# Designing a minibinder against a Pleosporaceae ATP-dependent DNA helicase

The target was an ATP-dependent DNA helicase from Pleosporaceae, possibly a single domain of it.

Target sequence: MSCEGRKAMSLEDQPIERIGSAPWSFHLSSHDVSKMLKGFTPGEMEQRWMCKTDADGPGSQGDIVVHFCRSWTGDEYYRIRAKREDNGAQVIEIKWNKGNKDYPTDEEEAKRTVVNFSRGLLGCQLEDAPEELKKPAY

Starting binder sequence: NERRIREIKKDLKILEKLKDETVAAKQEALESGELTNEVFDEFEEIDDNIWEKYAKLKAELRRLEAEMQ

Every structure below, and every gain, loss or tie, was computed rather than measured.

## K19A and E44Q

The first variant changed two binder residues: Lys19 in helix 1, which lay against target Met45 and Trp72, and Glu44 in helix 2, which formed a salt bridge with target Arg70 and a hydrogen bond with Tyr77. Predicted affinity was lower than for the starting design. Ala19 reached only Trp72, Gln44 merely rested against Tyr77, and binder Lys58 lost its salt bridge to target Glu46. Either the shortened side chain or the neutralized acid could have been responsible.

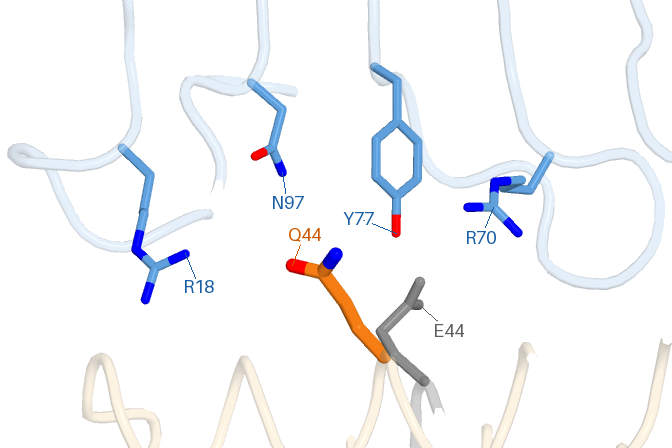
E44Q near target Arg18, Arg70, Tyr77 and Asn97, with the old side chain gray, the new one orange and target residues blue. Each close-up shows one of several predicted models, with close polar atoms joined by dashes; a bond that most other predictions lack is treated as absent in the text.

## D47R

Binder Asp47, in helix 2, formed salt bridges with target Arg48 and Arg70. With arginine in its place, the design was expected to be a much weaker binder. The model could not place this variant reliably on the target, plausibly because a positive side chain now faced two arginines. The starting design remained the best so far.

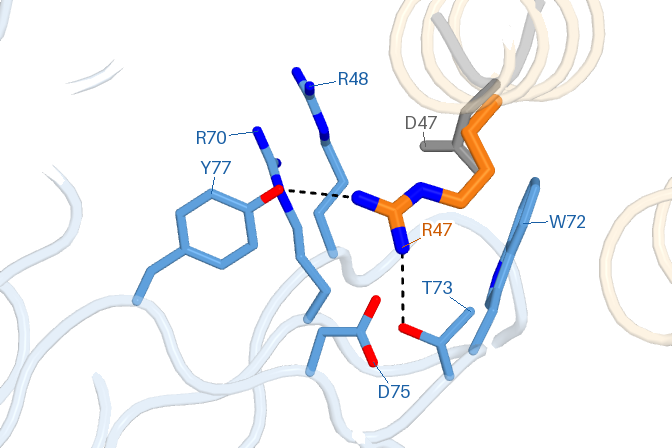
D47R with target Arg48, Arg70, Trp72, Thr73, Asp75 and Tyr77.

## K26Q and L30K

In the binder's first helix, Lys26 paired with target Asp75, while Leu30 leaned on target Met9. The modelled interface improved when both were changed, making this the best design so far.

Gln26 only grazed target Thr73, but Lys30 took over the Asp75 salt bridge, kept the Met9 contact and hydrogen-bonded to the backbone of target Lys7. Lysine probably suited this spot because its hydrocarbon stem can pack while its charged tip reaches polar partners. Neither change was tested alone, however.

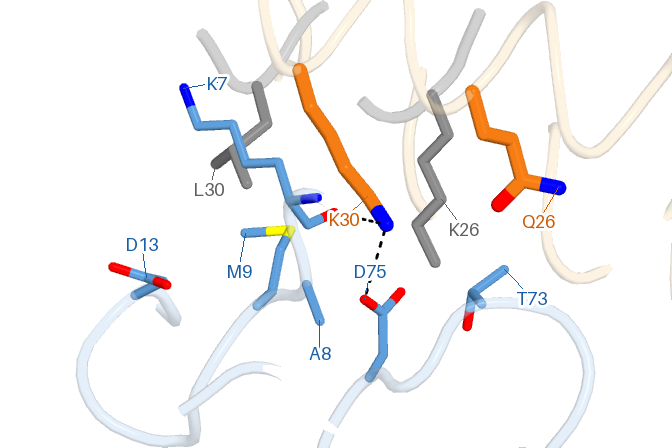
L30K and K26Q with target Lys7, Ala8, Met9, Asp13, Thr73 and Asp75.

## K30D

This variant reversed the charge of the binder's new Lys30, which touched target Lys7, Met9 and Asp75. The predicted effect was strongly negative. Asp30 found no lasting partner, and binder Gln27 stopped packing against Lys7. Aspartate was probably too short to reach the target loop and may have been repelled by Asp75, and Lys30 was kept.

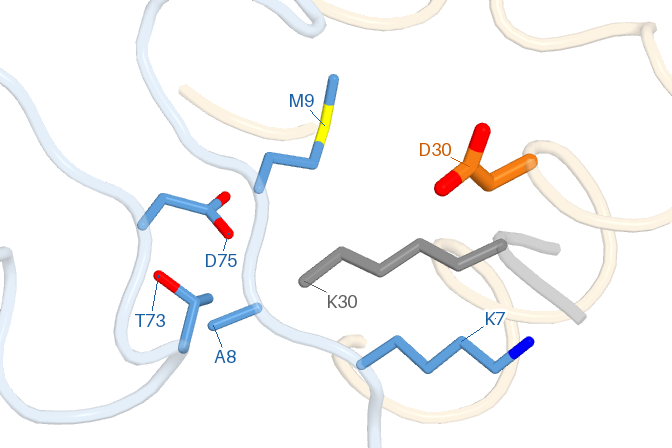
K30D with target Lys7, Ala8, Met9, Thr73 and Asp75.

## D47L

In the model of the best design so far, binder Asp47 rested against target Trp72 without its earlier salt bridges. Changing it to leucine left predicted affinity about the same, and the change was not kept. Leu47 also lay against Trp72, while binder Lys30 lost a backbone hydrogen bond to target Lys7. Position 47 apparently did not need a negative charge, despite its poor tolerance of arginine.

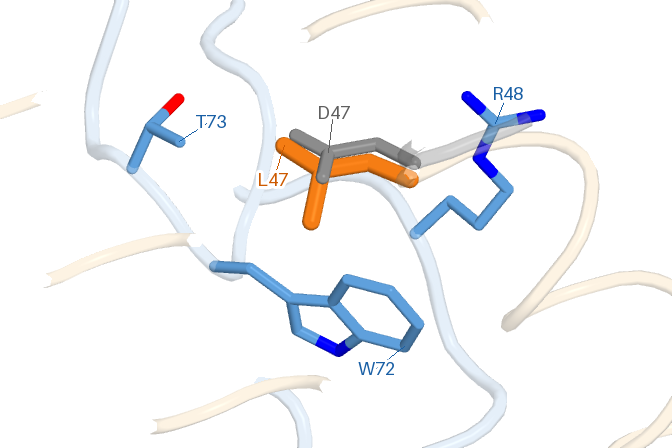
D47L with target Arg48, Trp72 and Thr73.

## Q27E

Binder Gln27, in helix 1, touched target Arg6 and Lys7 and hydrogen-bonded to the latter's backbone. The predicted effect of glutamate here was neutral, so Gln27 stayed.

Glu27 formed a salt bridge with Arg6. Nearby, binder Lys30 traded its bonds to target Lys7 and Asp75 for bonds to Ala8 and Asp13, and binder Gln26 picked up Asp75. These gains and losses seem to have cancelled out.

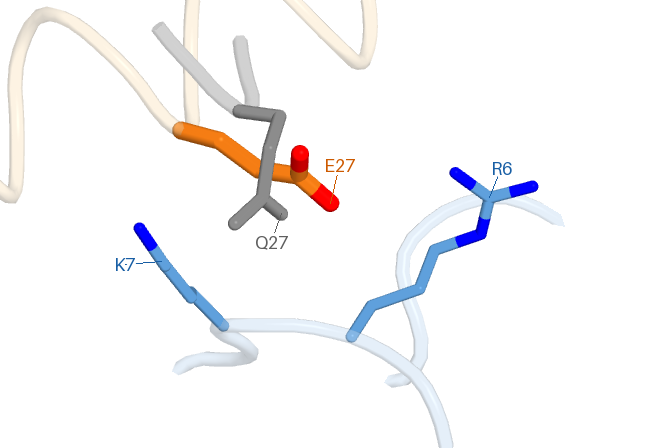
Q27E with target Arg6 and Lys7.

## K30R and Y54W

Two binder residues were enlarged: Lys30, which engaged target Lys7, Met9 and Asp75, and Tyr54 in helix 2, which lay against target Met45 and Glu46. By the model, this variant was far less likely to bind, and it was dropped.

The contacts did not explain the loss. Arg30 kept most of lysine's interactions, and Trp54 retained both neighbours while adding a hydrogen bond to Glu46. The bulkier ring may have fitted poorly, but this variant could not separate the two changes.

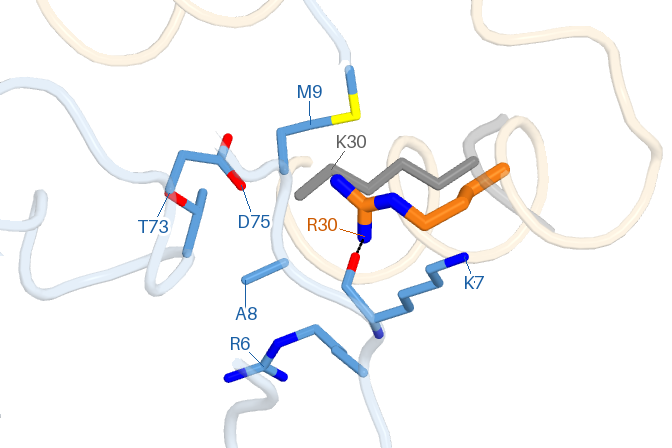
K30R with target Arg6, Lys7, Ala8, Met9, Thr73 and Asp75.

## D47L and D48E

Leucine again replaced binder Asp47, beside target Trp72, while glutamate replaced binder Asp48, which bridged target Arg48 and Arg70. The modelled interface was about as good as before, and neither change was adopted. Leu47 stayed against Trp72, Glu48 paired only with Arg48, and binder Lys30 lost some contact with target Lys7. Keeping an acid near Arg48 may have been enough.

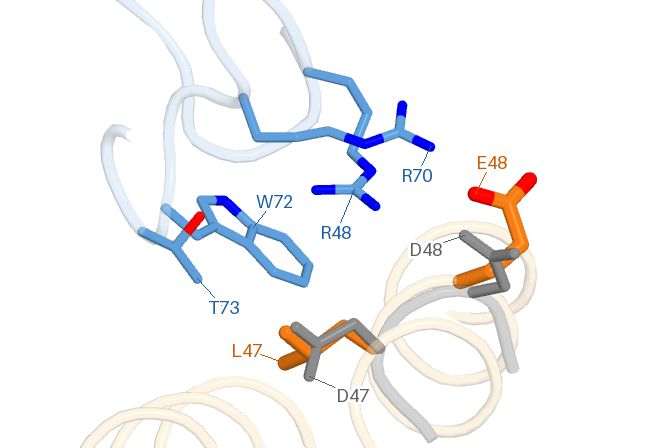
D47L and D48E with target Arg48, Arg70, Trp72 and Thr73.

## K30R and D47N

Binder Lys30, with its contacts to target Lys7, Met9 and Asp75, became arginine again, this time alongside asparagine in place of binder Asp47, next to target Trp72. Predicted affinity hardly moved, and the best design so far stood.

Arg30 held on to Lys7 and Met9 without the Asp75 salt bridge, and Asn47 still touched Trp72. Since arginine was tolerated here, Y54W became the likelier cause of the earlier loss, though it was never tested alone.

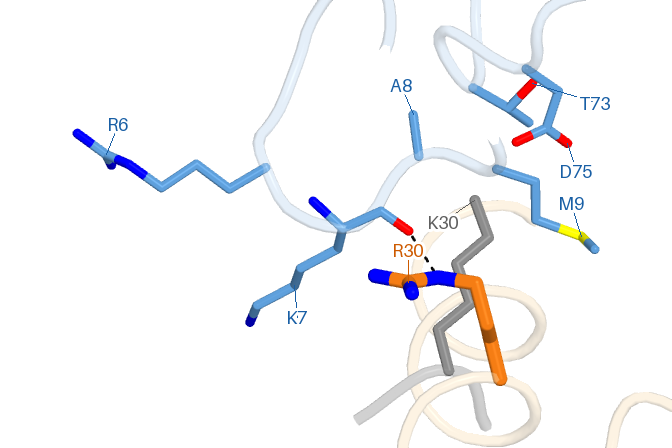
K30R among target Arg6, Lys7, Ala8, Met9, Thr73 and Asp75.

## K19F

Phenylalanine replaced binder Lys19, which lay across target Met45 and Trp72. The variant was expected to be a far weaker binder and was discarded. No dependable binding arrangement emerged, so there were no new contacts to inspect. Although both target neighbours are hydrophobic, a rigid ring may not have fitted where a slender, flexible lysine did.

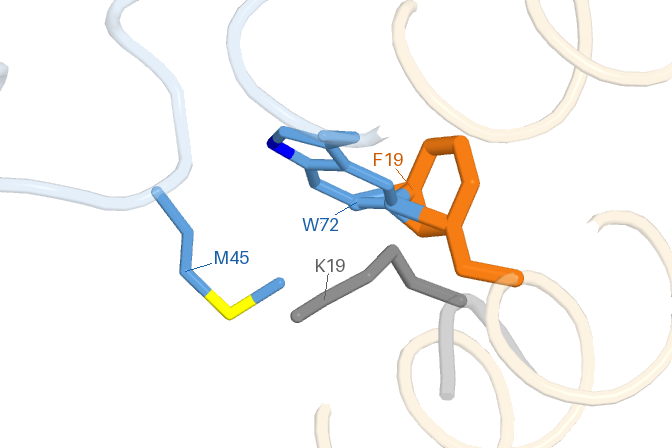
K19F with target Met45 and Trp72.

## K19I and K30M

Hydrophobic residues replaced two binder lysines: Lys19, beside target Met45 and Trp72, and Lys30, beside target Lys7, Met9 and Asp75. The modelled interface deteriorated sharply, and both lysines were retained.

Ile19 kept the same neighbours, but binder Glu16 came away from Met45 and binder Val23 from Trp72. Met30 nestled against target Arg6, Lys7 and Met9 without lysine's hydrogen bonds or salt bridge. Disturbed packing around the branched isoleucine, lost polar bonds at position 30, or both could account for the result.

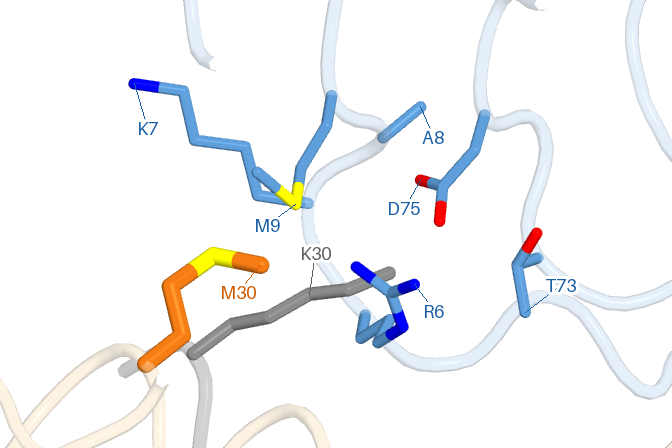
K30M with target Arg6, Lys7, Ala8, Met9, Thr73 and Asp75.

## L35I

Leu35, in the loop between the binder's helices, sat against target Met9. Swapping it for isoleucine had essentially no predicted effect, and leucine stayed. Ile35 only brushed Met9, suggesting that close packing from this loop position contributed little.

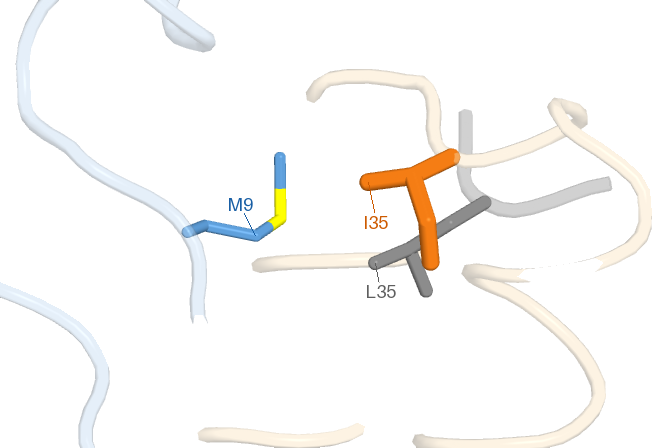
L35I with target Met9.

## N37A

Binder Asn37, early in helix 2, touched target Pro15. With alanine there, predicted affinity was higher, and the change joined K26Q and L30K in the best design so far.

Ala37 fitted against both Pro15 and target Arg18. Farther away, binder Lys30 moved its salt bridge from target Asp75 to Asp13 and bonded to the Ala8 backbone, while binder Gln26 hydrogen-bonded to Asp75. A similar shuffle had accompanied the neutral Q27E, so the benefit was more likely local: alanine favors helices and can sit close to a surface without burying a polar amide.

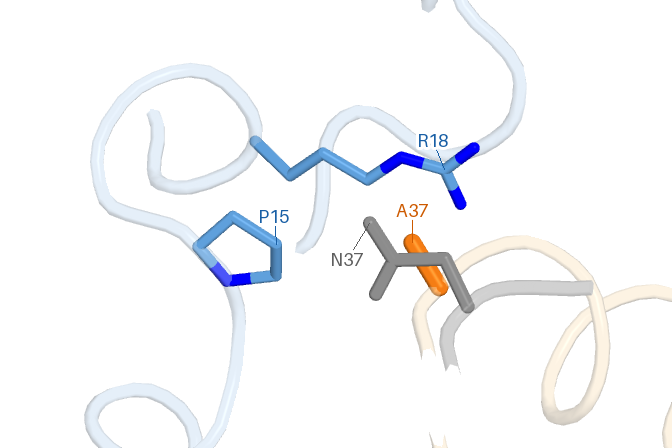
N37A with target Pro15 and Arg18.

## A24E

Binder Ala24, in helix 1, had no persistent contact with the target. By the model, the glutamate variant was about equally likely to bind, and it was not carried forward. Glu24 found no partner either, as would be expected for a position outside the interface.

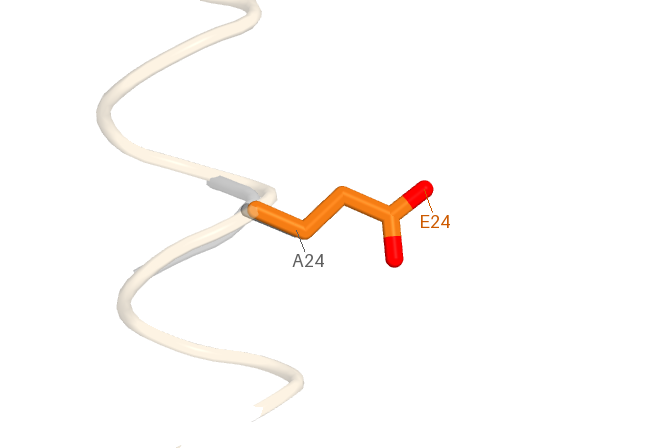
A24E, with no target residue near enough to be drawn.

## Q26Y and D47F

Aromatic residues replaced binder Gln26, which hydrogen-bonded to target Asp75, and binder Asp47, which now bridged target Arg48 and Arg70 as well as touching Trp72. Predicted affinity stayed roughly level, and neither change was kept.

Tyr26 preserved the hydrogen bond and lay against target Thr73 and Asp75, while Phe47 rested on Trp72 and Thr73. The binder's Glu44 picked up a salt bridge to Arg70. That pairing and the added packing may have offset the salt bridges lost at position 47.

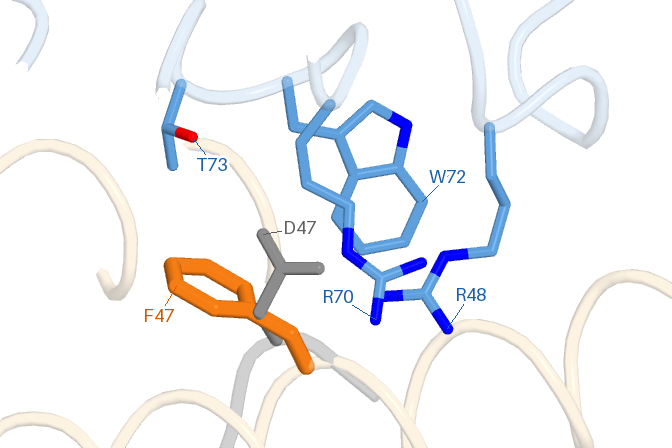
D47F with target Arg48, Arg70, Trp72 and Thr73.

## K58N

Binder Lys58, in helix 2, formed salt bridges with the target's Glu44 and Glu46. Changing it to asparagine had a large negative predicted effect, so lysine stayed. Asn58 managed only a hydrogen bond to Glu46, while binder Val23 and Asp47 lost their contacts with target Trp72 and Arg70, respectively. This acidic target loop appeared to need the charge and reach that asparagine lacks.

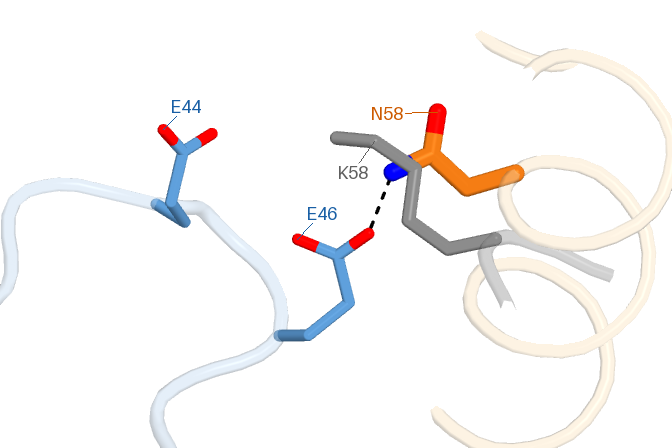
K58N with target Glu44 and Glu46.

## K19A

Binder Lys19, still against target Met45 and Trp72, was cut back to alanine, this time with no accompanying change. Predicted affinity was much lower, and the variant was set aside.

Ala19 touched only Trp72. Binder Val23 and Asp47 both came away from that tryptophan, and target Arg70 paired with binder Glu44 instead of Asp47. Taken with the phenylalanine and isoleucine variants, this suggested that lysine's long, unbranched chain, and perhaps its charge, helped seat the binder over Met45 and Trp72.

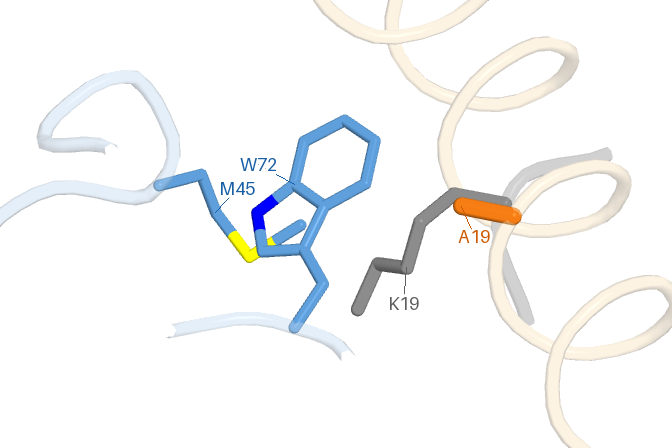
K19A with target Met45 and Trp72.

## What this target wants from a binder

The best design overall carried K26Q, L30K and N37A. It had a confidently modelled interface and was expected to be a much stronger binder than the starting design.

Final binder sequence: NERRIREIKKDLKILEKLKDETVAAQQEAKESGELTAEVFDEFEEIDDNIWEKYAKLKAELRRLEAEMQ

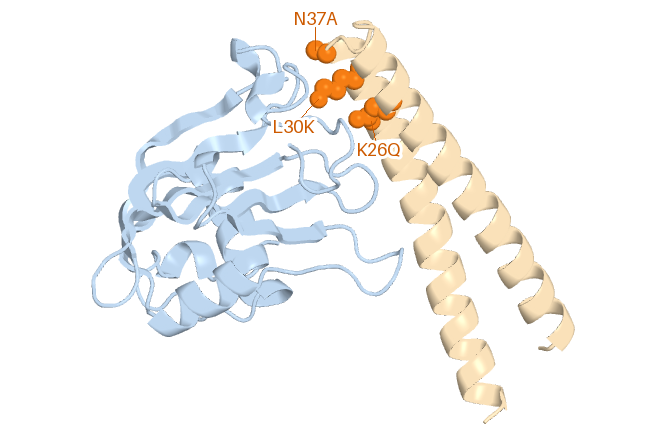
The whole final complex, with the target pale blue, the binder pale orange and the side chains changed by K26Q, L30K and N37A as orange spheres.

The predictions favored lysine at three binder positions: 19, lying across target Met45 and Trp72; 58, facing target Glu44 and Glu46; and 30, reaching the target's Lys7 to Met9 loop and a nearby aspartate. Arginine appeared tolerable at 30. They also favored a small alanine at 37, against target Pro15 and Arg18.

In the final model, binder Ile50, Trp51 and Tyr54 covered the patch formed by target Met45, Glu46 and Trp72, while binder Asp47 and Asp48 paired with target Arg48 and Arg70. Ile50 and Trp51 were never varied, and position 48 was only ever acidic. Position 47 accepted uncharged residues, and the changes at binder positions 24, 27 and 35 made little predicted difference.

The predictions argued against arginine at binder position 47, aspartate at 30, asparagine at 58, and alanine or phenylalanine at 19. E44Q, Y54W, K19I and K30M were also suspect, although each appeared only as part of a pair.